Interviewer: The target is a DUF3599 family protein from Bacillales, possibly a single domain of it. Its sequence is: MITLYQDCIIIYEIGRDGYGKPIKKNEQFIKCRVKEKYQLVKDKSAKEVVSQLEIIISPDVDVKVDDKVEYEGLEYTIISLKITRNTIGEVVKKVIFV

The starting design, an 87-residue minibinder, is: SNALLIKQFKEAYDAMEALKDNPTEDTAQTVMTLLEQIMPAAMGYNDDADDNAFVLLILVMEGGPKLSKDEVQRMMNVVEDTIKELQ

Predicted starting complex, target first:
């Protein structure tokens, strides 16, 4: 059977204590579709940067900019997200750029 | 071609309706099989159709017959929108 999708890990922090230290990091194992292509995206500061991976994920997966993605043993920081919504505002697709 | 993809997405729509009305491993498998055929047909030809088929495939793989009627209906709505974009 040919595999039409990949596995990756979303890594994010749950909280910080009163000293600013992370209380816990969490790993969420997800199925995704990874496209290796270079494209210009805007980071959180509106600067144009080159992303190297476009990662398509289910709308049910919660992610945000600066979360980490581990794919094929390499860790990437999420530069930006594209969220596609239908006409009543439901999220139907999410795309991660790293 | 668009005509082929439209036909395939219409078949997937009908299979999803069967899954919604009769949630079993067999009705879920039929949906997955059709989506697995759409992805390579769309790959390199229509990125939105390819991406939409992938997302729908993951939702059925993870939920199977446990998907609620509302969840399957939302999936069917994505299929309808994809068909409209192809027309």
């Amino acid at each position: 059977m040919i595999t039409l999708y990949q596995d990756c890990i979303i890594i994010y922090e749950i909280g910080r204590d009163g000293y600013g230290k992370p209380i816990k990091k969490n790993e969420q194992f997800i199925k995704c579709r990874v496209k290796e292509k270079y494209q210009l995206v805007k980071d959180k500061s509106a600067k144009e940067v080159v992303s190297q991976l476009e990662i398509i994920i289910s709308p049910d997966v919660d992610v945000k900019v600066d979360d980490k993605v581990e794919y094929e043993g390499l860790e990437y920081t999420i530069i930006s997200l594209k969220i596609t919504r239908n006409t009543i505002g439901e999220v139907v697709k999410k795309v991660i750029f790293v | 071609s668009n005509a082929l993809l439209i036909k395939q997405f219409k078949e997937a729509y009908d299979a999803m309706e069967a899954l919604k009305d009769n949630p079993t491993e067999d009705t879920a498998q039929t949906v997955m099989t059709l989506l697995e055929q759409i992805m390579p047909a769309a790959m390199g030809y229509n990125d939105d159709a390819d991406d939409n088929a992938f997302v729908l495939l993951i939702l059925v793989m993870e939920g199977g017959p446990k998907l609620s009627k509302d969840e399957v209906q939302r999936m069917m709505n994505v299929v309808e929108d994809t068909i409209k974009e192809l027309q």

Where is the site?

Designer: It spans target strand residues including K31, R33, K35, I56, V92 and K93, and loop residues including L4, Y5 and E90. Binder helix 3 lies across it, flanked by helices 2 and 4. Every structure and binding effect here is computed, not measured.

Interviewer: The starting sequence is our working design. Do the binder mutations P40I, D48G, F54L and R74H favour complex formation?

Designer: They strongly disfavour it in the prediction, leaving no reliable pose. On helix 3, D48 loses the charge that pairs with target K93, and F54, nestled against target Y5, C32, R33 and I56, becomes smaller and branched. Either could matter.

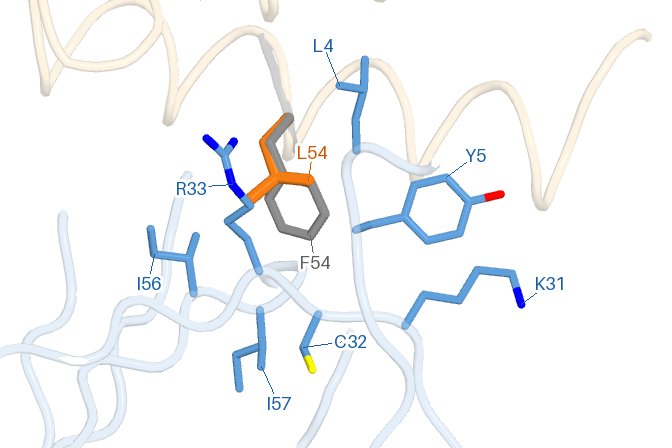
F54L on the earlier pose near target Y5, C32, R33 and I56, with the old side chain gray, the new orange and target residues blue. Here and below, any dashes link polar atoms that lie close in one sampled model; some don't hold up in repeat predictions, and the text doesn't count them.

Interviewer: True or false: D50F, D51E, F54K and R74I would outperform the working design.

Designer: False, this design is predicted to underperform badly, with no trustworthy placement. D50F removes a salt bridge to target R33, while F54K puts a positive charge beside that arginine, plausibly an unwelcome combination.

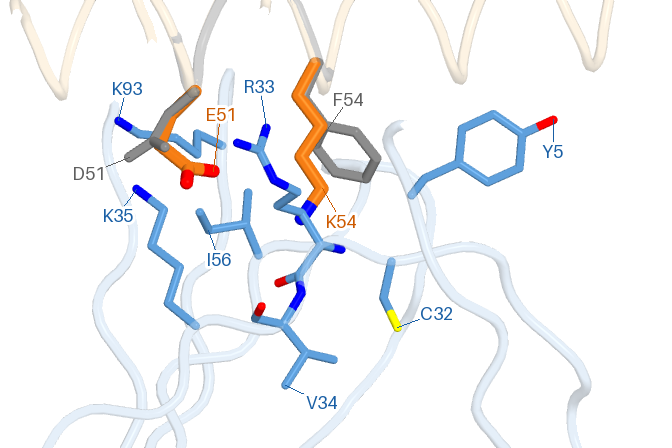
F54K and D51E on the earlier pose near target Y5, R33, K35 and K93.

Interviewer: What is the predicted binding consequence of F54M with R74K?

Designer: Improvement. M54 touches the same four target residues as the phenylalanine, and K74 on helix 4 still rests against target E90. Binder N77 gains a hydrogen bond to E90, while V55 leaves target K93. Flexible methionine may fit better than a rigid ring, though the mutations arrive together. Both enter the working design.

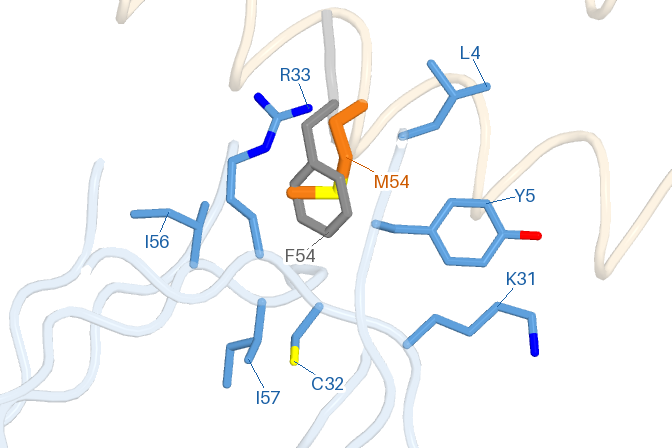
F54M among target Y5, C32, R33 and I56.

Interviewer: Do E62G and V78R weaken or strengthen the grip?

Designer: They greatly weaken the predicted grip, and no dependable pose emerges. V78 packs against target V92, whereas E62 has no steady contact. Glycine might destabilise helix 3, but the pair leaves the cause open.

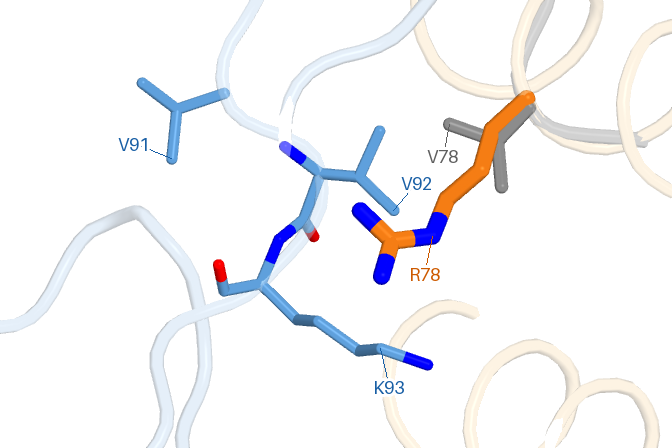
V78R on the earlier pose near target V92 and K93.

Interviewer: Does a design with D50E, M61F, K74Y and D81Q bind more tightly?

Designer: No, far less tightly in the prediction, without a convincing complex. D50 holds target R33 through a salt bridge and a backbone hydrogen bond, geometry that a longer acid may disturb. Rings also replace M61, against target Y5 and K31, and K74.

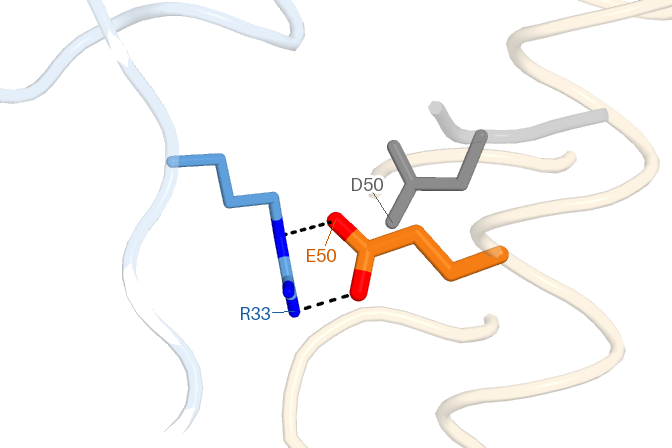
D50E beside target R33.

Interviewer: True or false: M54F, E71T, V72I and V78M change binding very little.

Designer: False; predicted binding deteriorates. F54 keeps methionine's neighbours, but M78 only grazes target V92, and positions 71 and 72 stay off the interface. Despite some new packing, binder D51 loses its salt bridge to target R33, M61 leaves target K31, and the N77 hydrogen bond disappears.

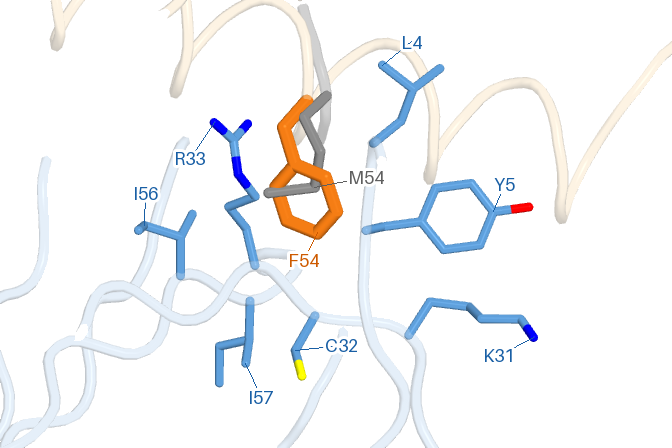
M54F near target Y5, C32, R33 and I56.

Interviewer: Is complex formation favoured by D48N, D51S, I58P and L59N?

Designer: It is heavily disfavoured in the model, which cannot place the binder reliably. The two lost acids pair with target K93, R33 and K35. Proline, replacing a contact with target K31, probably also distorts helix 3.

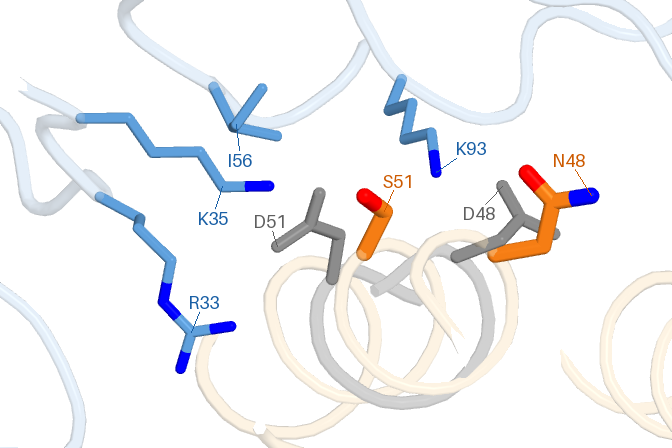
D51S and D48N on the earlier pose near target R33, K35 and K93.

Interviewer: True or false: P23I, G44K, M54F and E85Q would beat the working design.

Designer: False, it is expected to underperform. Only position 54 contacts the target, its ring now reaching target I57 too. The D51 bridge to target R33 and the N77 hydrogen bond vanish again. Two declines sharing M54F suggest that methionine better accommodates the neighbouring polar contacts.

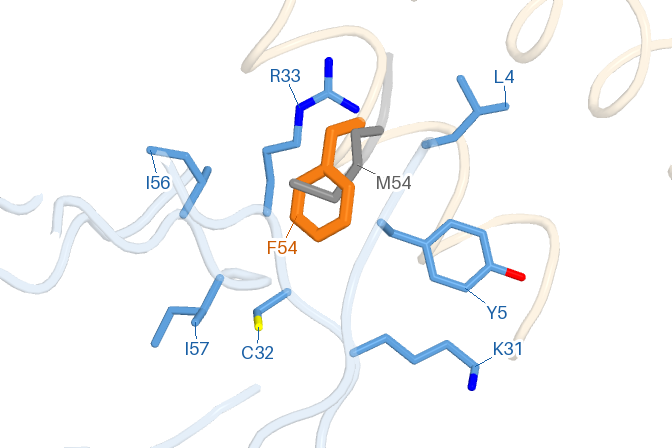
M54F beside target Y5, R33, I56 and I57.

Interviewer: A verdict on the predicted effect of E36F, D50S, L59A and K74R?

Designer: Decline. It is steep, with no credible pose. E36 and L59 only brush the target, and arginine at 74 meets target E90 in the starting design. That makes losing D50's charge beside target R33 a reasonable suspect.

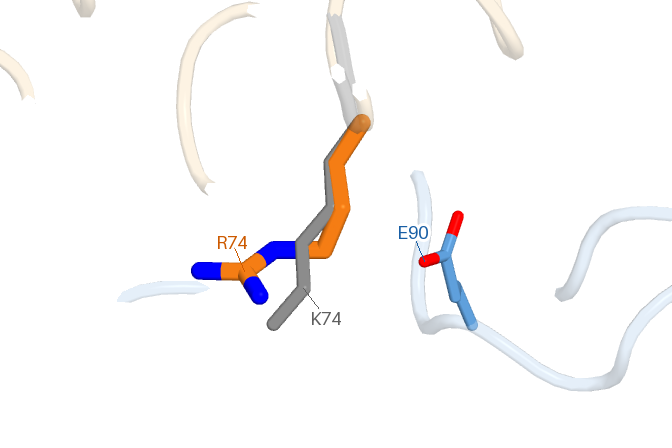
K74R on the earlier pose beside target E90.

Interviewer: Do Q29K, M43R, V55I and L57A loosen or tighten the hold?

Designer: They tighten it, as predicted by the model. I55 extends valine's contact with target S58 to I56 and K93. The smaller A57 packs against target Y5, perhaps letting helix 2 approach, since binder E36 and M39 now meet that tyrosine, E36 with a hydrogen bond. Loop residue R43 trades packing on target I2 for a hydrogen bond to the target T3 backbone, despite nearby positive R33. K29 makes no steady contact. Binder D48, N52 and N77 lose polar contacts, yet all four mutations are carried forward.

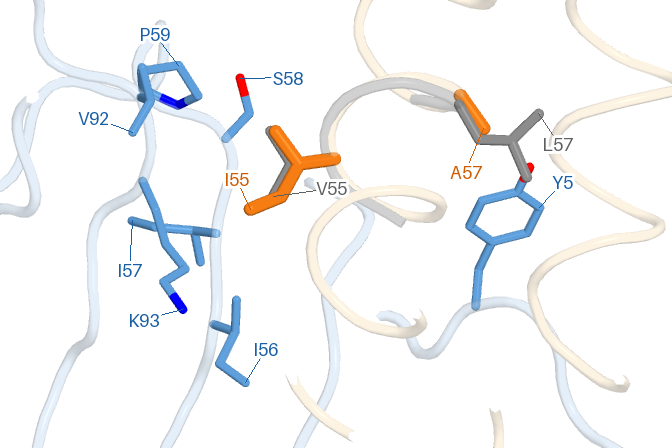
V55I and L57A near target Y5, I56, S58 and K93.

Interviewer: Does the design with E36A, D47E, D51N and I55L bind more tightly?

Designer: No, it is predicted to bind much less tightly and has no settled pose. Alanine cannot supply E36's hydrogen bond to target Y5. Asparagine keeps D51's shape without the charge for target R33 and K35, while leucine reshapes the packing at 55.

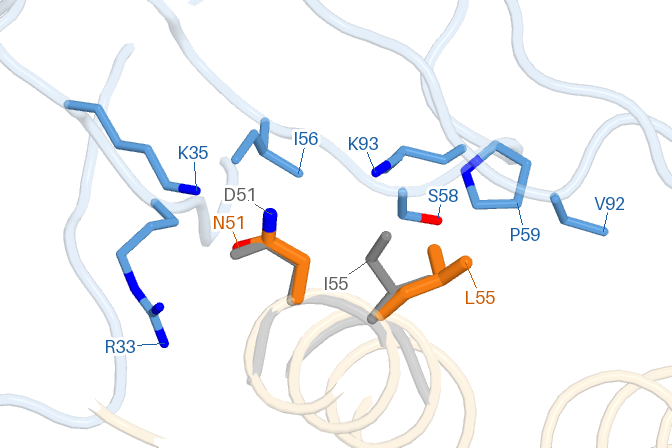
I55L and D51N on the earlier pose near target R33, K35, I56 and K93.

Interviewer: True or false: D14K, V60I, V78R and T82I make little difference.

Designer: False; predicted binding improves. R78 packs against target V92 as valine does, presumably through its hydrocarbon stem, and the others make no steady contact. The contacts don't explain the gain, but arginine is evidently tolerated here, casting suspicion on E62G in the earlier pairing. This becomes the working design.

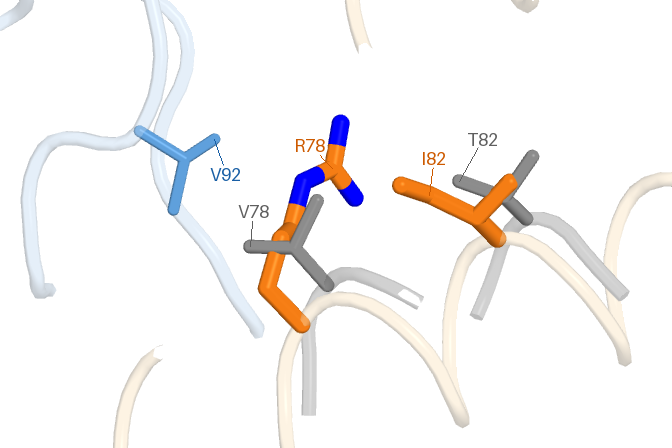
V78R and T82I, with target V92.

Interviewer: Do E36A, R43K, D51L and R78N favour the complex?

Designer: They sharply disfavour it in the prediction, and the binder shifts to another pose. A36 and K43 lose their target contacts. L51 merely skims target L40 where aspartate bridges R33, K35 and K93, and N78 moves to target K37 and Y38. Losing several polar anchors may release the original orientation.

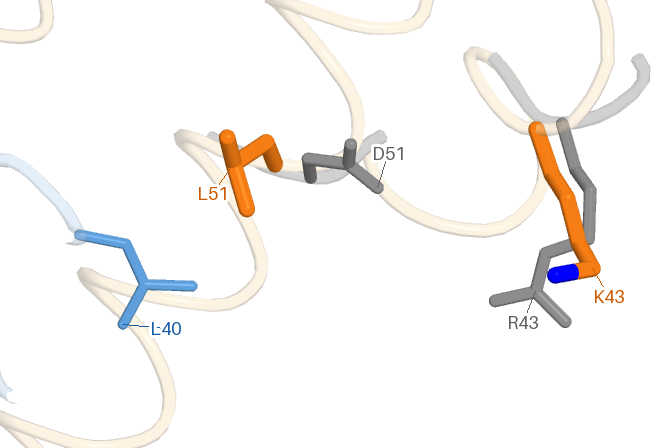
D51L and R43K near target L40, with the old binder laid onto the new pose.

Interviewer: True or false: E36F, M39Y, D51Y and R78V would outperform the working design.

Designer: False, it is predicted to fall far short, with its placement uncertain. Two rings may crowd target L4 and Y5, and tyrosine cannot replace D51's salt bridges.

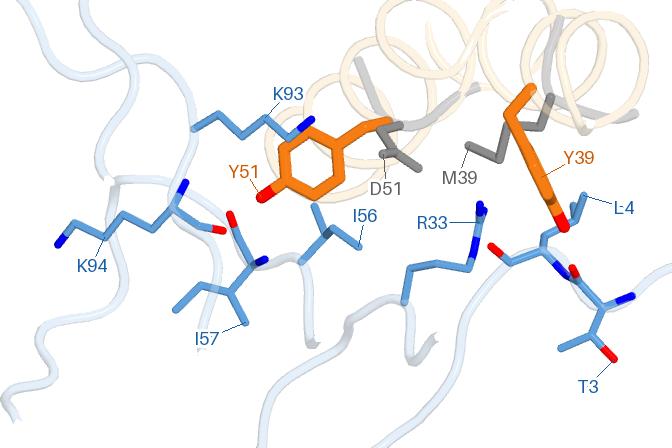
D51Y and M39Y on the earlier pose near target L4, R33 and K93.

Interviewer: Describe the predicted effect of D70T and V72I.

Designer: Decline. It is large, although neither helix 4 position steadily touches the target before or after. The contacts offer no explanation.

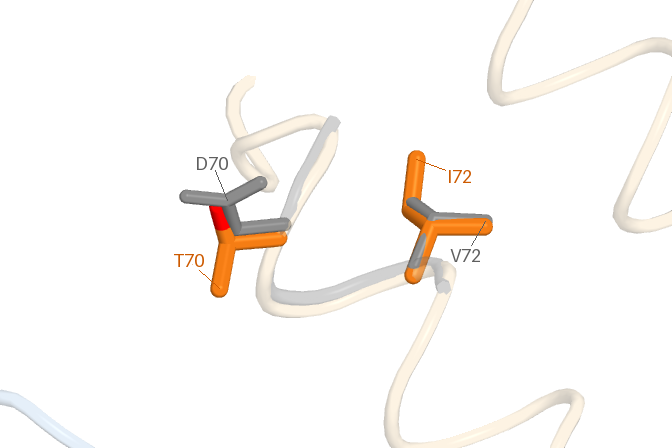
D70T and V72I with the old binder laid onto the new pose and no target residue close enough to draw.

Interviewer: Do D50E and D51P weaken or strengthen the grip?

Designer: They weaken the modelled grip severely, leaving no reliable complex. Both aspartates pair with target R33. One lengthens, while the other gives way to an uncharged proline that may disrupt the helix.

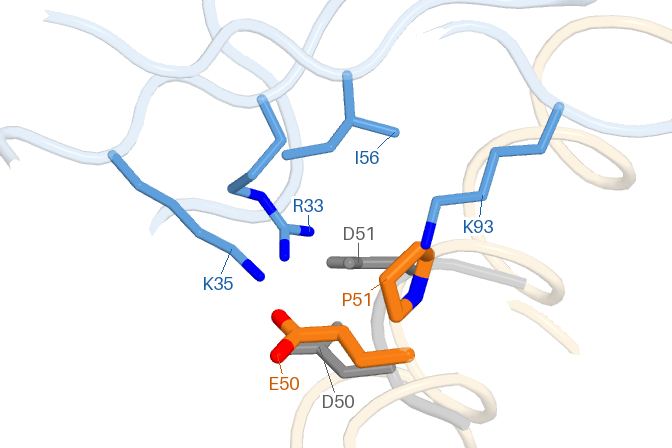
D51P and D50E on the earlier pose near target R33, K35 and K93.

Interviewer: Is binding tighter with E36W, M39G, D47T and D50E?

Designer: No, it is predicted to be far looser, with no believable pose. Both helix 2 contacts with target L4 and Y5 change, one to a bulky ring and one to no side chain. D50E again accompanies a loss, though never alone.

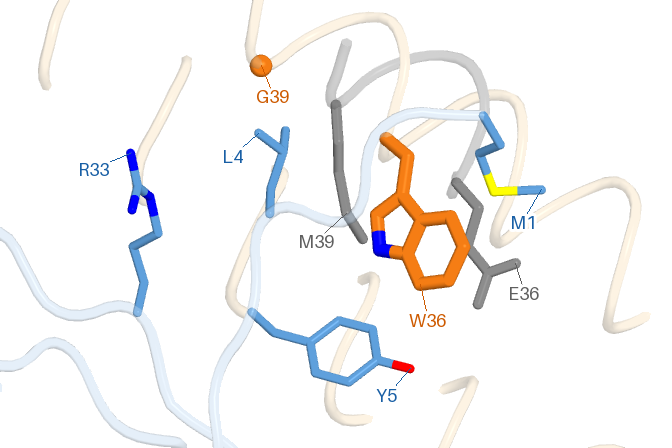
E36W and M39G near target L4, Y5 and R33.

Interviewer: True or false: N52G, M54G, L59F and M61H hardly alter binding.

Designer: False; predicted binding deteriorates drastically, and no pose is dependable. Glycine removes M54's central packing, and histidine replaces M61 against target Y5 and K31. Two glycines probably also loosen helix 3.

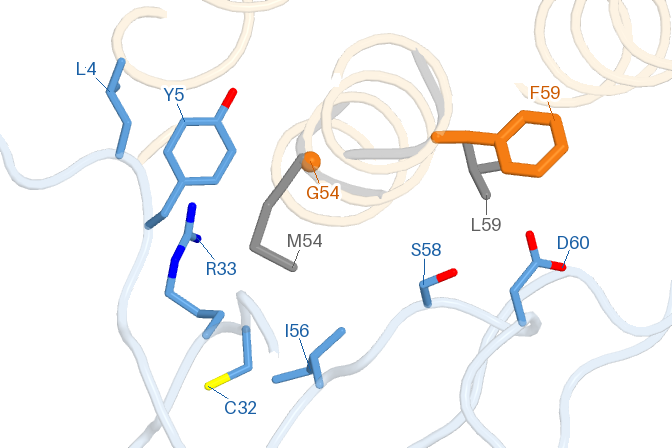
M54G and L59F on the earlier pose near target Y5, R33, I56 and S58.

Interviewer: Which design is best overall?

Designer: The one combining F54M and R74K; Q29K, M43R, V55I and L57A; and D14K, V60I, V78R and T82I. It has a confident interface and far better predicted binding than the start. Its sequence is: SNALLIKQFKEAYKAMEALKDNPTEDTAKTVMTLLEQIMPAARGYNDDADDNAMILAILIMEGGPKLSKDEVQKMMNRVEDIIKELQ

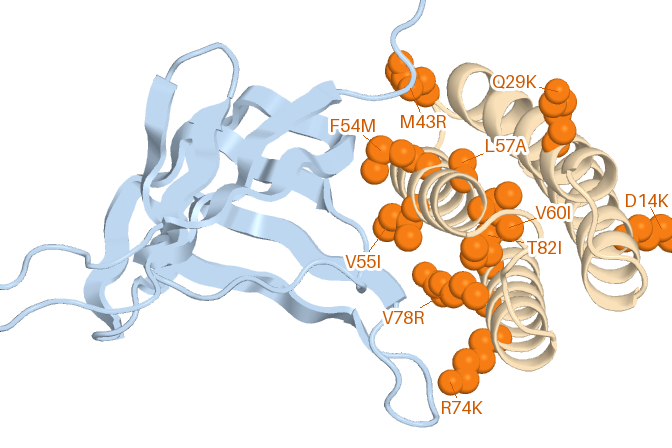
The final complex, with the target pale blue, the binder pale orange and changed side chains as orange spheres.

Interviewer: What does this target want from a binder?

Designer: The predictions favour aspartates at binder positions 50 and 51, facing target R33, K35 and K93. Beside them they favour a nonpolar helix face: flexible M54, branched I55, small A57, and I58 and M61 against target Y5 and K31. Around that, E36 and M39 hold target L4 and Y5, R43 reaches the target T3 backbone, K74 pairs with target E90, and R78 covers target V92.

They discourage replacing either aspartate, putting glycine or proline in helix 3, and placing rings at 36 or 54, though these lessons come from grouped mutations. Even conservative changes away from the interface can carry a large predicted cost.